# Side-chain swaps in an antibody Fv modelled against an acyl-CoA thioester hydrolase

Target, an acyl-CoA thioester hydrolase or one domain of it: MAEKLTDYKFKTDIPIRFSDIDSLGHVNNAVYLTYFEIARTNYWKDAIGWNWNNAGIIIGRSEINYLKQITVQDKIACYVRTIRIGNSSFDVMHVLVKVTPQGEEIVTTGKTVCISYDYSANKSVSIPPDERRSMIAFDEPRLILNTN

Starting Fv: VH: DVQLQESGPSLVKPSQTLSLTCSVTGDSLSNGRISWIRKFPGNRLEYMGYVGESGFTQYNPSLKSRISITRDTSKNQYYLDLNSVTTEDTATYYCANYHLRYWGQGTLVTVSA VL: DIVLTQSPATLSVTPGNSVSLSCRASQSIYDALHWYQQKSHESPRLLIKYASERISGIPSRFRGRGRGTRFRLSINSVETEDFGMYFCQQAVRVISTFGGGTKLEIK

The two are predicted to dock like this:
């Protein structure tokens, strides 16, 4: 998947915590998933306006490519975009960048398969119409067309 | 029940900055995205942009060099600044939620020498 | 830019009769078309979202239909409180555009 940063409309700063750092001075590989979650939460809040009364979201699968290490001194931000929408699932792409005076350097990419979910019924549900339309309007993702 | 109200000067001189405030009261918005819309004489409506809870913004490209939409989380207030106004910016200005279901009453701003 | 053309510009009707207002988009907007009413000295009021979904509290005499580039708002048995301006809005993009409006007035 060749993603260009110019394809992304949403970016949010990501705070690095002291506890994120391993004994070698770099961010622990598992913590990157937390950074993606922070970014998705801000994205669903400010770009999409996800109404959690309509449905929840669970994670079905995560894929992550570690390209460059980061340290506590680095300033990082995460770009987020919905790239594919199906009936109950949708794919969210993340691009983590290191921010410097010279520009932005891609350090990690990741795709998360998200599933629209009803927690009280403990089952997946169709993406609610308002949230589907909002993701379409914001990111123009690839649609997996179902007639239902 | 959510209520929005615009406030600010009703007269602004050309080349100045138009500054308006949207105050939100009543039930808190479940999502704090606030939009600004204006209506020109002759009934033409223009969507100007929005600001989100984190300060994220999107603006109408026709205005992006002149517009700033911001918020003060402590006051539940949202601000519109439009720089370098001309008489063509004379309009009734509205704030509304993102989905344009709840609107303020609107405030007429006249740009005149 | 997506241009919305509303017609007619003015529509005169006797209360009790039915009317249909037109909104045409310059390109397909699927079902992402909203309808608003604005009476004199009032703010716009959302009537219909996504071409046909009536907003809670809007009387059933208001009905929307359409998809693609052609949309209509119907008002069955127009009541005196229905007179005013009607606008369509495309919502296929975050930065939306509005039609020029149709004035509904008493005949």
């Amino acid at each position: 998947m060749a993603e260009k940063l110019t394809d992304y409309k949403f970016k949010t700063d990501i705070p690095i915590r002291f506890s994120d750092i391993d004994s070698l001075g770099h961010v622990n590989n598992a913590v990157y998933l937390t950074y993606f979650e922070i970014a998705r939460t801000n994205y669903w809040k400010d770009a999409i306006g996800w109404n959690w009364n309509n449905a929840g979201i669970i994670i079905g699968r995560s894929e992550i490519n570690y390209l460059k290490q980061i340290t506590v001194q680095d300033k990082i931000a995460c770009y987020v975009r919905t790239i594919r929408i199906g009936n109950s699932s949708f794919d969210v792409m993340h691009v983590l960048v290191k921010v410097t005076p010279q520009g932005e350097e891609i350090v990690t990419t990741g795709k998360t398969v998200c599933i629209s979910y009803d927690y009280s019924a403990n089952k997946s549900v169709s993406i609610p119409p308002d949230e589907r339309r909002s993701m379409i309007a914001f990111d123009e993702p690839r649609l997996i067309l179902n007639t239902n | 029940d959510v209520q929005l109200q615009e406030s600010g000067p009703s007269l602004v001189k050309p080349s100045q900055t138009l500054s308006l405030t949207c105050s939100v009261t009543g039930d808190s918005l479940s999502n704090g995205r606030i939009s600004w819309i204006r209506k020109f004489p002759g009934n033409r409506l223009e969507y100007m942009g929005y600001v989100g809870e984190s300060g994220f913004t999107q603006y109408n490209p026709s205005l992006k060099s002149r517009i700033s939409i911001t918020r003060d989380t402590s006051k539940n207030q949202y601000y519109l600044d439009l720089n370098s106004v001309t008489t063509e910016d004379t309009a009734t200005y509205y704030c509304a939620n993102y989905h344009l279901r709840y609107w303020g009453q609107g405030t007429l701003v006249t740009v005149s020498a | 830019d997506i241009v919305l053309t509303q017609s007619p510009a003015t529509l005169s009707v006797t209360p009790g009769n039915s009317v249909s207002l037109s909104c045409r988009a310059s390109q397909s907007i699927y079902d992402a078309l909203h309808w608003y009413q604005q009476k004199s000295h009032e703010s716009p009021r959302l009537l219909i979202k996504y071409a046909s979904e009536r907003i809670s509290g809007i009387p059933s005499r208001f009905r929307g239909r359409g998809r693609g580039t052609r949309f209509r708002l119907s008002i069955n048995s127009v009541e005196t409180e229905d007179f005013g301006m009607y606008f369509c809005q495309q919502a296929v993009r975050v930065i939306s555009t509005f039609g020029g409006g149709t004035k509904l007035e008493i005949k």

The target site includes two helical stretches, one presenting Asn42 and Lys45 through Ile48, the other Asp130, Arg133 and Ile136 through Phe138. Phe10 and Lys11 contribute from a strand, and Lys9, Gly49 and Glu140 from loops.

Antibody residues carry H: or L: for the heavy or light chain and are numbered sequentially along each; unprefixed residues belong to the target. Each variant is compared with the parent, the best design up to that point. All structures and binding outcomes here are computed, not measured.

## 1. H:p.Glu53Asn

This CDR-H2 swap makes predicted binding much weaker. In the parent, H:Glu53 lies against Lys45, forms a salt bridge with it and hydrogen-bonds through its backbone to Asp46, although its charge sits uncomfortably near that aspartate. The variant cannot be placed reliably on the target. Asparagine is shorter and neutral, so lost reach or charge may outweigh any relief from repulsion.

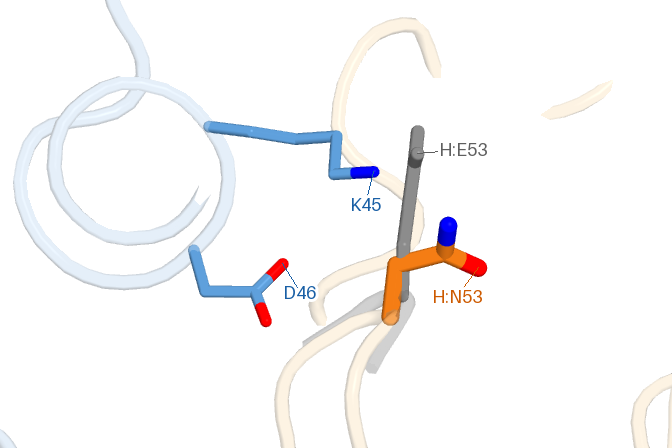
H:p.Glu53Asn near Lys45 and Asp46, with the old side chain gray, the new one orange and target residues blue. These views use one predicted model apiece and draw its polar contacts as dashes; the text follows the consensus of the predictions, so the two can differ.

## 2. H:p.Phe56Pro

With proline at this CDR-H2 position, the modelled interface deteriorates sharply. The parent's H:Phe56 ring rests against Lys9, Phe10, Asp46 and Phe138, joining parts of the target that are distant in sequence. No dependable binding mode emerges for the variant. Proline offers much less surface and restricts the backbone, and either could be responsible.

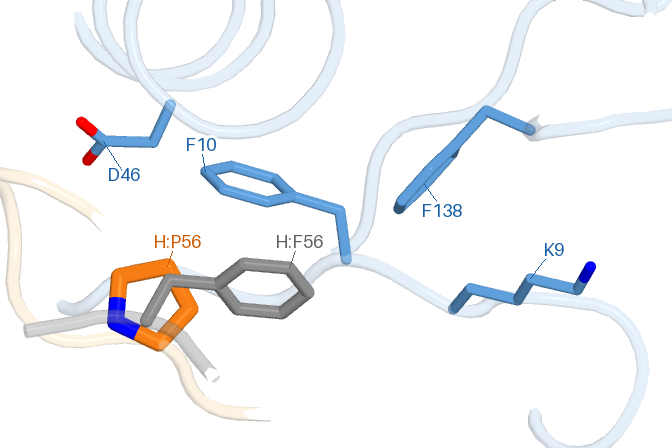
H:p.Phe56Pro with Lys9, Phe10, Asp46 and Phe138.

## 3. L:p.Val94Pro

The variant with proline in CDR-L3 is predicted to bind far worse. L:Val94 normally nestles against Ala137 and Phe138, whereas the variant's position on the target is uncertain. The two side chains are similar in size, which points toward the backbone: proline lacks an amide hydrogen and may force the loop out of shape.

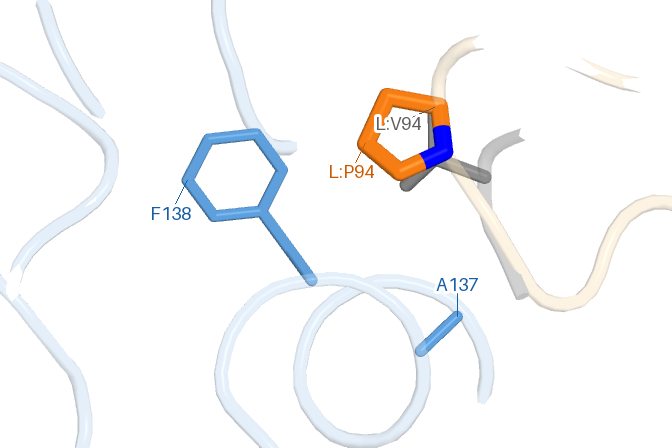
L:p.Val94Pro beside Ala137 and Phe138.

## 4. H:p.Ser54Gly

Predicted binding is much weaker with glycine here in CDR-H2. H:Ser54 hydrogen-bonds to Asp46 through both its backbone and its hydroxyl, a classic way to hold a carboxylate. Glycine removes the hydroxyl and makes the loop more flexible. The variant yields no trustworthy complex, suggesting that the backbone bond alone is insufficient.

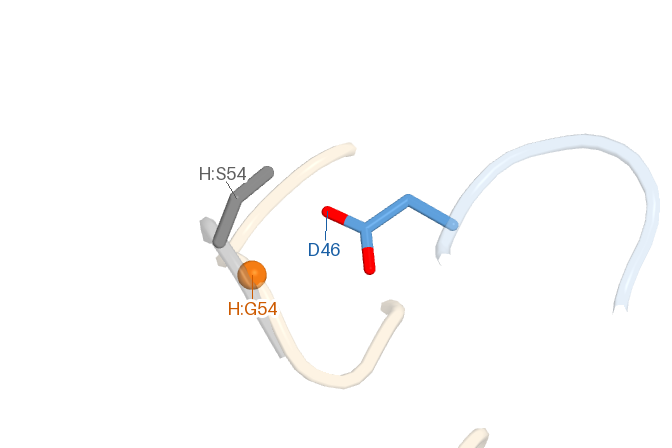
H:p.Ser54Gly next to Asp46.

## 5. H:p.Gly52Val

The modelled interface deteriorates badly when valine replaces this CDR-H2 glycine. H:Gly52 only grazes Asp46, yet the variant has no well-defined placement. A branched side chain may crowd the aspartate, or the loop may need backbone angles that only glycine adopts easily. A residue can matter while making almost no contact.

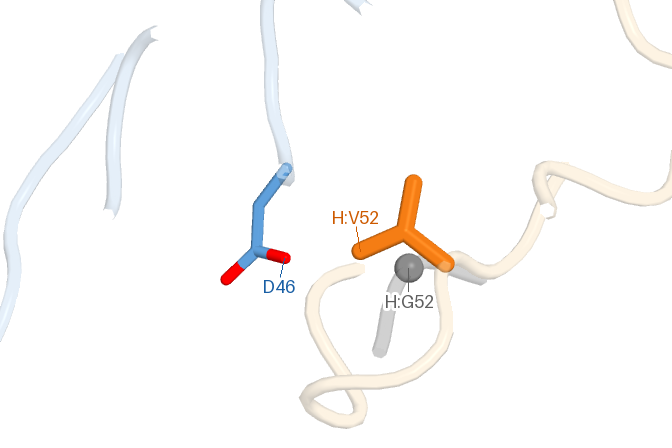
H:p.Gly52Val and the target's Asp46.

## 6. H:p.Arg33Thr

This CDR-H1 variant is predicted to bind much worse. H:Arg33 runs alongside Asp46 and hydrogen-bonds to the backbone of Ala47 and Ile48. Carbonyls at the end of a helix are good partners for a long, positively charged donor. Threonine probably cannot reach them, and the model finds no convincing arrangement of the complex.

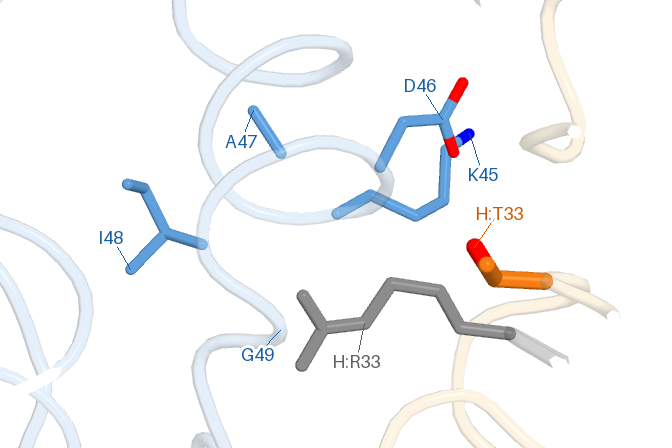
H:p.Arg33Thr with the target stretch from Lys45 to Gly49.

## 7. H:p.Tyr98Phe

Removing this CDR-H3 hydroxyl makes predicted binding stronger. Neither ring touches the target consistently. Elsewhere, L:Arg93 comes to rest against Glu140, while the salt bridges from H:Glu53 to Lys45 and from L:Lys49 to Asp130 disappear. The contacts do not readily explain the gain, though a small shift in how the Fv sits is possible. Those salt bridges appear dispensable in this background, so the asparagine in variant 1 may have cost more than a charge pair. H:Phe98 joins the parent.

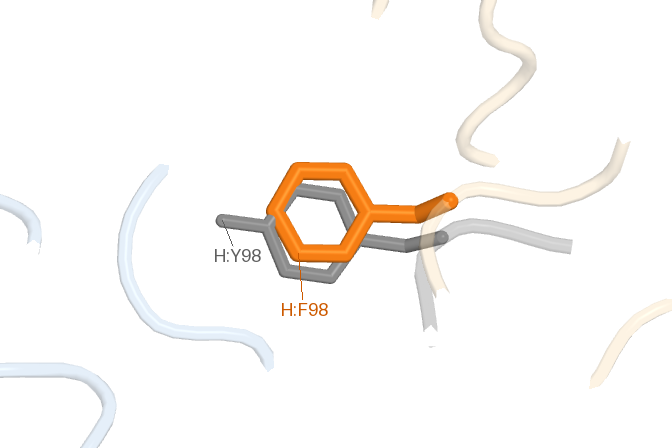
H:p.Tyr98Phe, with no target residue close enough to be drawn.

## 8. H:p.Ser54Thr

The modelled interface improves with threonine at this CDR-H2 position. H:Thr54 keeps serine's backbone and side-chain hydrogen bonds to Asp46 and adds close packing with Asn42 and Asp46. Taken with the glycine result, this suggests that the hydroxyl is needed and that the extra methyl fills available space. The swap is carried forward.

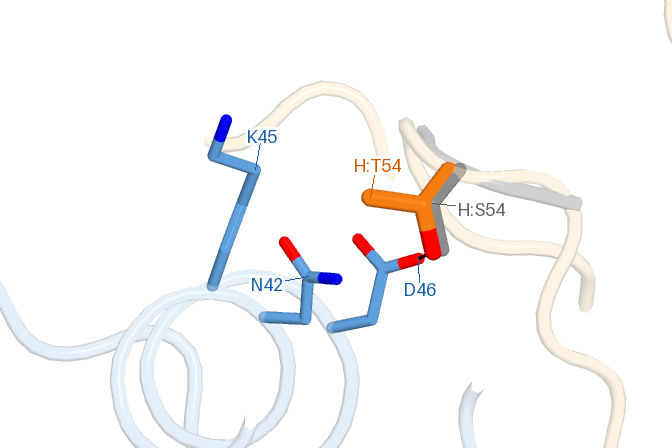
H:p.Ser54Thr among Asn42, Lys45 and Asp46.

## 9. H:p.Tyr50Leu

Leucine at this CDR-H2 position leaves predicted binding far weaker. H:Tyr50 donates a hydrogen bond to the backbone of Asp46, its ring holding the hydroxyl out at a distance. Leucine has neither the donor nor the reach, which plausibly explains why the variant settles into no reliable pose.

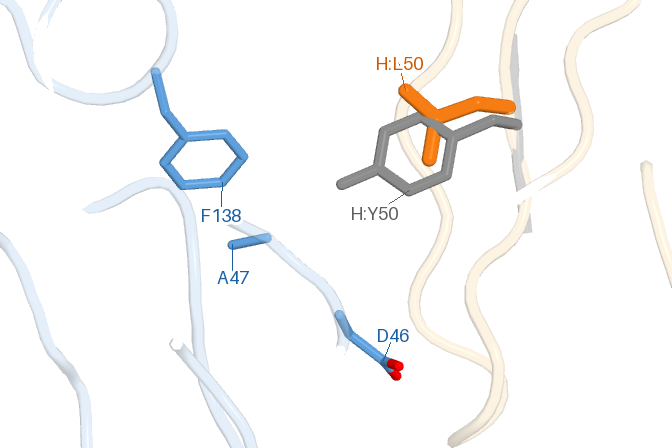
H:p.Tyr50Leu with Asp46, Ala47 and Phe138.

## 10. H:p.Asn31Leu

Predicted binding is essentially unchanged by this CDR-H1 swap. H:Asn31 just brushes Gly49, and leucine makes no lasting contact. The position seems to lie at the rim, where a hydrophobic side chain finds nothing to bury against. The parent keeps its asparagine.

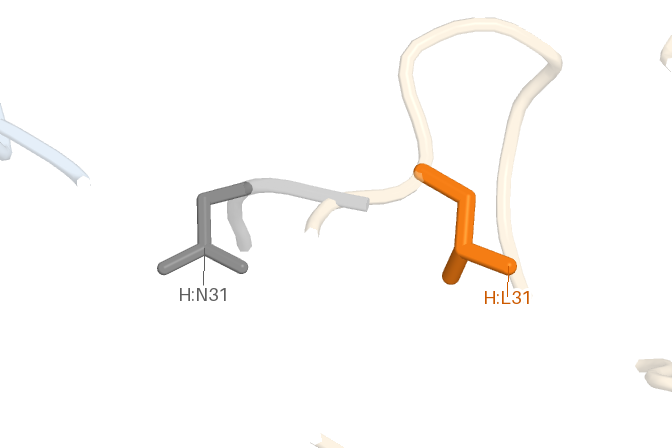
H:p.Asn31Leu, with the old binder laid onto the new pose and no target residue near enough to draw.

## 11. H:p.Phe56Gln

With glutamine here in CDR-H2, the Fv is predicted to bind far worse. The parent's ring still contacts Lys9, Phe10, Asp46 and Phe138, while the variant cannot be docked with any certainty. Glutamine imposes none of proline's backbone restrictions, so the likeliest cause common to both swaps is the loss of a broad, nonpolar aromatic face.

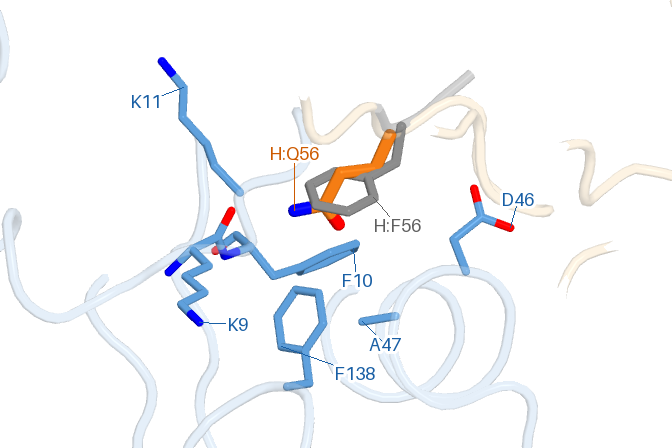
H:p.Phe56Gln laid onto the earlier design's pose, with Lys9, Phe10, Lys11, Asp46, Ala47 and Phe138.

## 12. H:p.Gln58Leu and L:p.Val94Thr

Together, these CDR-H2 and CDR-L3 swaps are predicted to make the Fv bind better. H:Gln58 touches Phe138; leucine keeps that contact and also reaches Lys9, whose long aliphatic stem can suit a nonpolar partner.

L:Val94 leans on Ala137 and Phe138. Threonine, similar in shape, stays against Phe138, hydrogen-bonds to the backbone of both residues and adds a backbone-to-backbone bond with Ala137. Its hydroxyl suits exposed carbonyls at a helix end, and the backbone bond fits the idea that proline disturbs this loop. Neither swap is tested alone, so the credit cannot be divided. Both enter the parent.

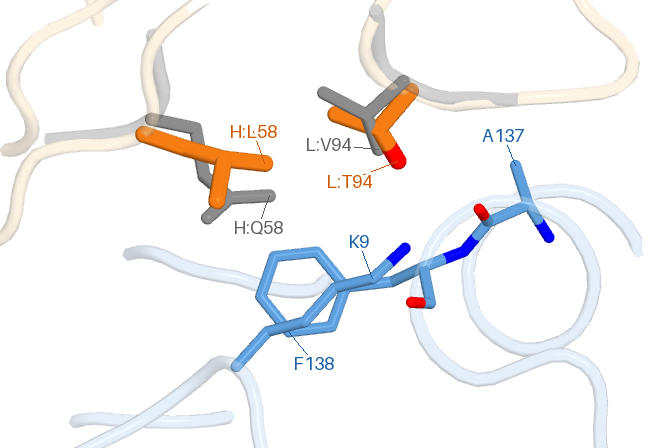
L:p.Val94Thr and H:p.Gln58Leu with Lys9, Ala137 and Phe138.

## 13. H:p.Arg33Lys

The modelled interface deteriorates with lysine at this CDR-H1 position. In the current parent, H:Arg33 lies along Asp46 and hydrogen-bonds to the Ala47 backbone. Lysine still touches Asp46 but bonds to the Lys45 backbone instead. The penalty is milder than threonine's in an earlier parent, suggesting that length and charge help, but that arginine's flat guanidinium fits this helix end best. Arginine stays.

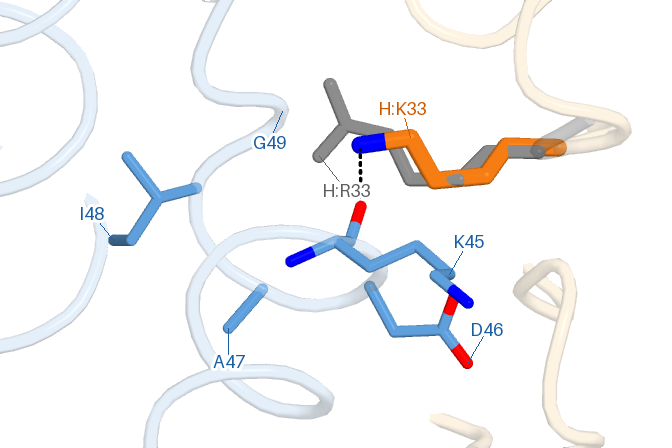
H:p.Arg33Lys beside target residues Lys45 through Gly49.

## 14. H:p.Asn31Asp

Aspartate here in CDR-H1 leaves predicted binding about level. H:Asn31 has no persistent contact in this parent, and aspartate merely skims Gly49. As with leucine, the side chain seems too peripheral for its chemistry to count. The swap is not kept.

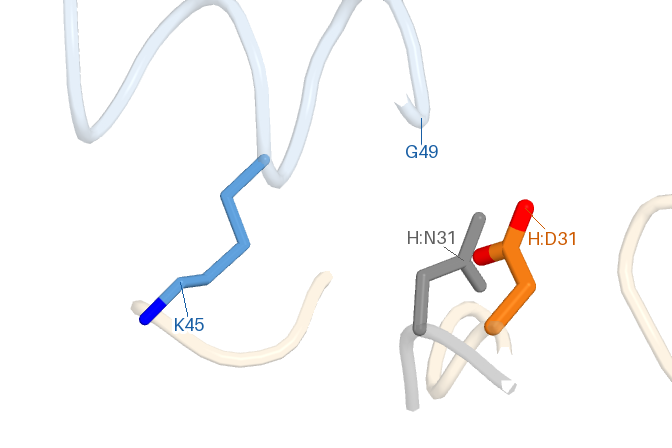
H:p.Asn31Asp near Lys45 and Gly49.

## 15. H:p.Tyr50Thr and L:p.Arg93Phe

This pair of CDR-H2 and CDR-L3 swaps is predicted to bind much worse. In the parent, H:Tyr50 hydrogen-bonds to the Asp46 backbone, and L:Arg93 both lies against Glu140 and forms a salt bridge with it. The variant gives no credible pose. Threonine is probably too short to deliver its hydroxyl, and phenylalanine cannot pair with a carboxylate. Since losing H:Tyr50 alone is very costly in variant 9, the share due to L:Arg93 remains unknown.

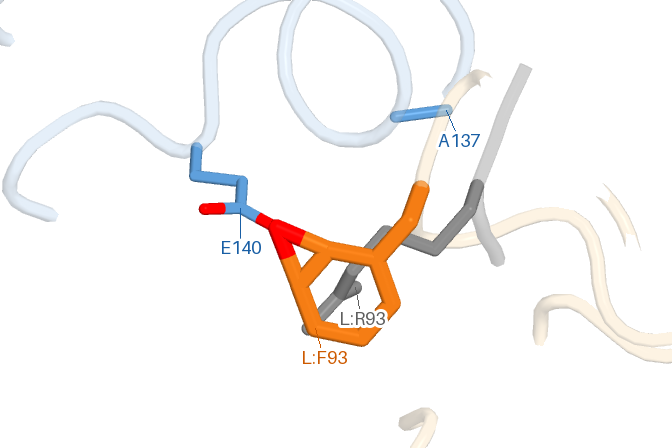
L:p.Arg93Phe with Ala137 and Glu140.

## 16. L:p.Tyr50Trp

The modelled interface holds roughly steady with tryptophan in CDR-L2. Both rings lie against Arg133, as aromatics often do with arginine. The larger indole finds no new partner, which may be why it adds nothing. The parent retains L:Tyr50.

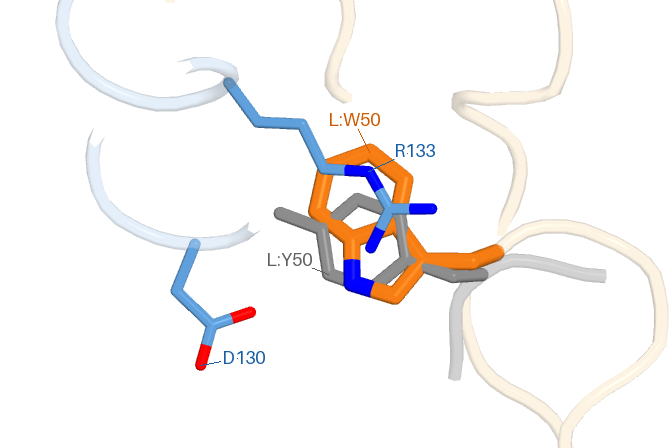
L:p.Tyr50Trp with Asp130 and Arg133.

## The resulting Fv

The best design is variant 12, carrying H:p.Ser54Thr, H:p.Gln58Leu, H:p.Tyr98Phe and L:p.Val94Thr. It is predicted to bind far better than the starting Fv, and its interface is modelled with confidence.

Final sequence: VH: DVQLQESGPSLVKPSQTLSLTCSVTGDSLSNGRISWIRKFPGNRLEYMGYVGETGFTLYNPSLKSRISITRDTSKNQYYLDLNSVTTEDTATYYCANFHLRYWGQGTLVTVSA VL: DIVLTQSPATLSVTPGNSVSLSCRASQSIYDALHWYQQKSHESPRLLIKYASERISGIPSRFRGRGRGTRFRLSINSVETEDFGMYFCQQAVRTISTFGGGTKLEIK

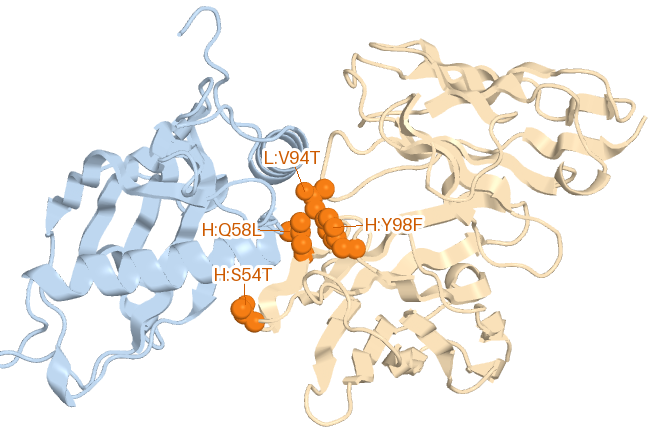
The whole final complex, with the target pale blue, the binder pale orange and side chains that differ from the start as orange spheres.

## What this target wants from a binder

The predictions favor a close, polar fit around Asp46 and its helix end. That means arginine at H:33 for the Ala47 backbone, tyrosine at H:50 for the Asp46 backbone, and a small hydroxyl side chain at H:54, preferably threonine. They also favor keeping H:Gly52, and H:Glu53 against Lys45.

The patch formed by Lys9, Phe10 and Phe138 appears to want an aromatic ring at H:56. Nonpolar H:Leu58 beside it and L:Thr94, bonding to the backbone of Ala137 and Phe138, are favored as a pair. Phenylalanine is preferred to tyrosine at H:98, for reasons the contacts leave unclear.

Arg133 accepts either tyrosine or tryptophan at L:50 and forms modelled salt bridges with L:Asp31 and L:Glu53, while Glu140 pairs with L:Arg93. None of these charged binder residues is tested alone.

The predictions argue against proline at H:56 or L:94, glutamine at H:56, bulk at H:52, and shortening the side chains that surround Asp46, even from arginine to lysine. At H:31, neither a hydrophobic nor an acidic side chain offers a predicted gain.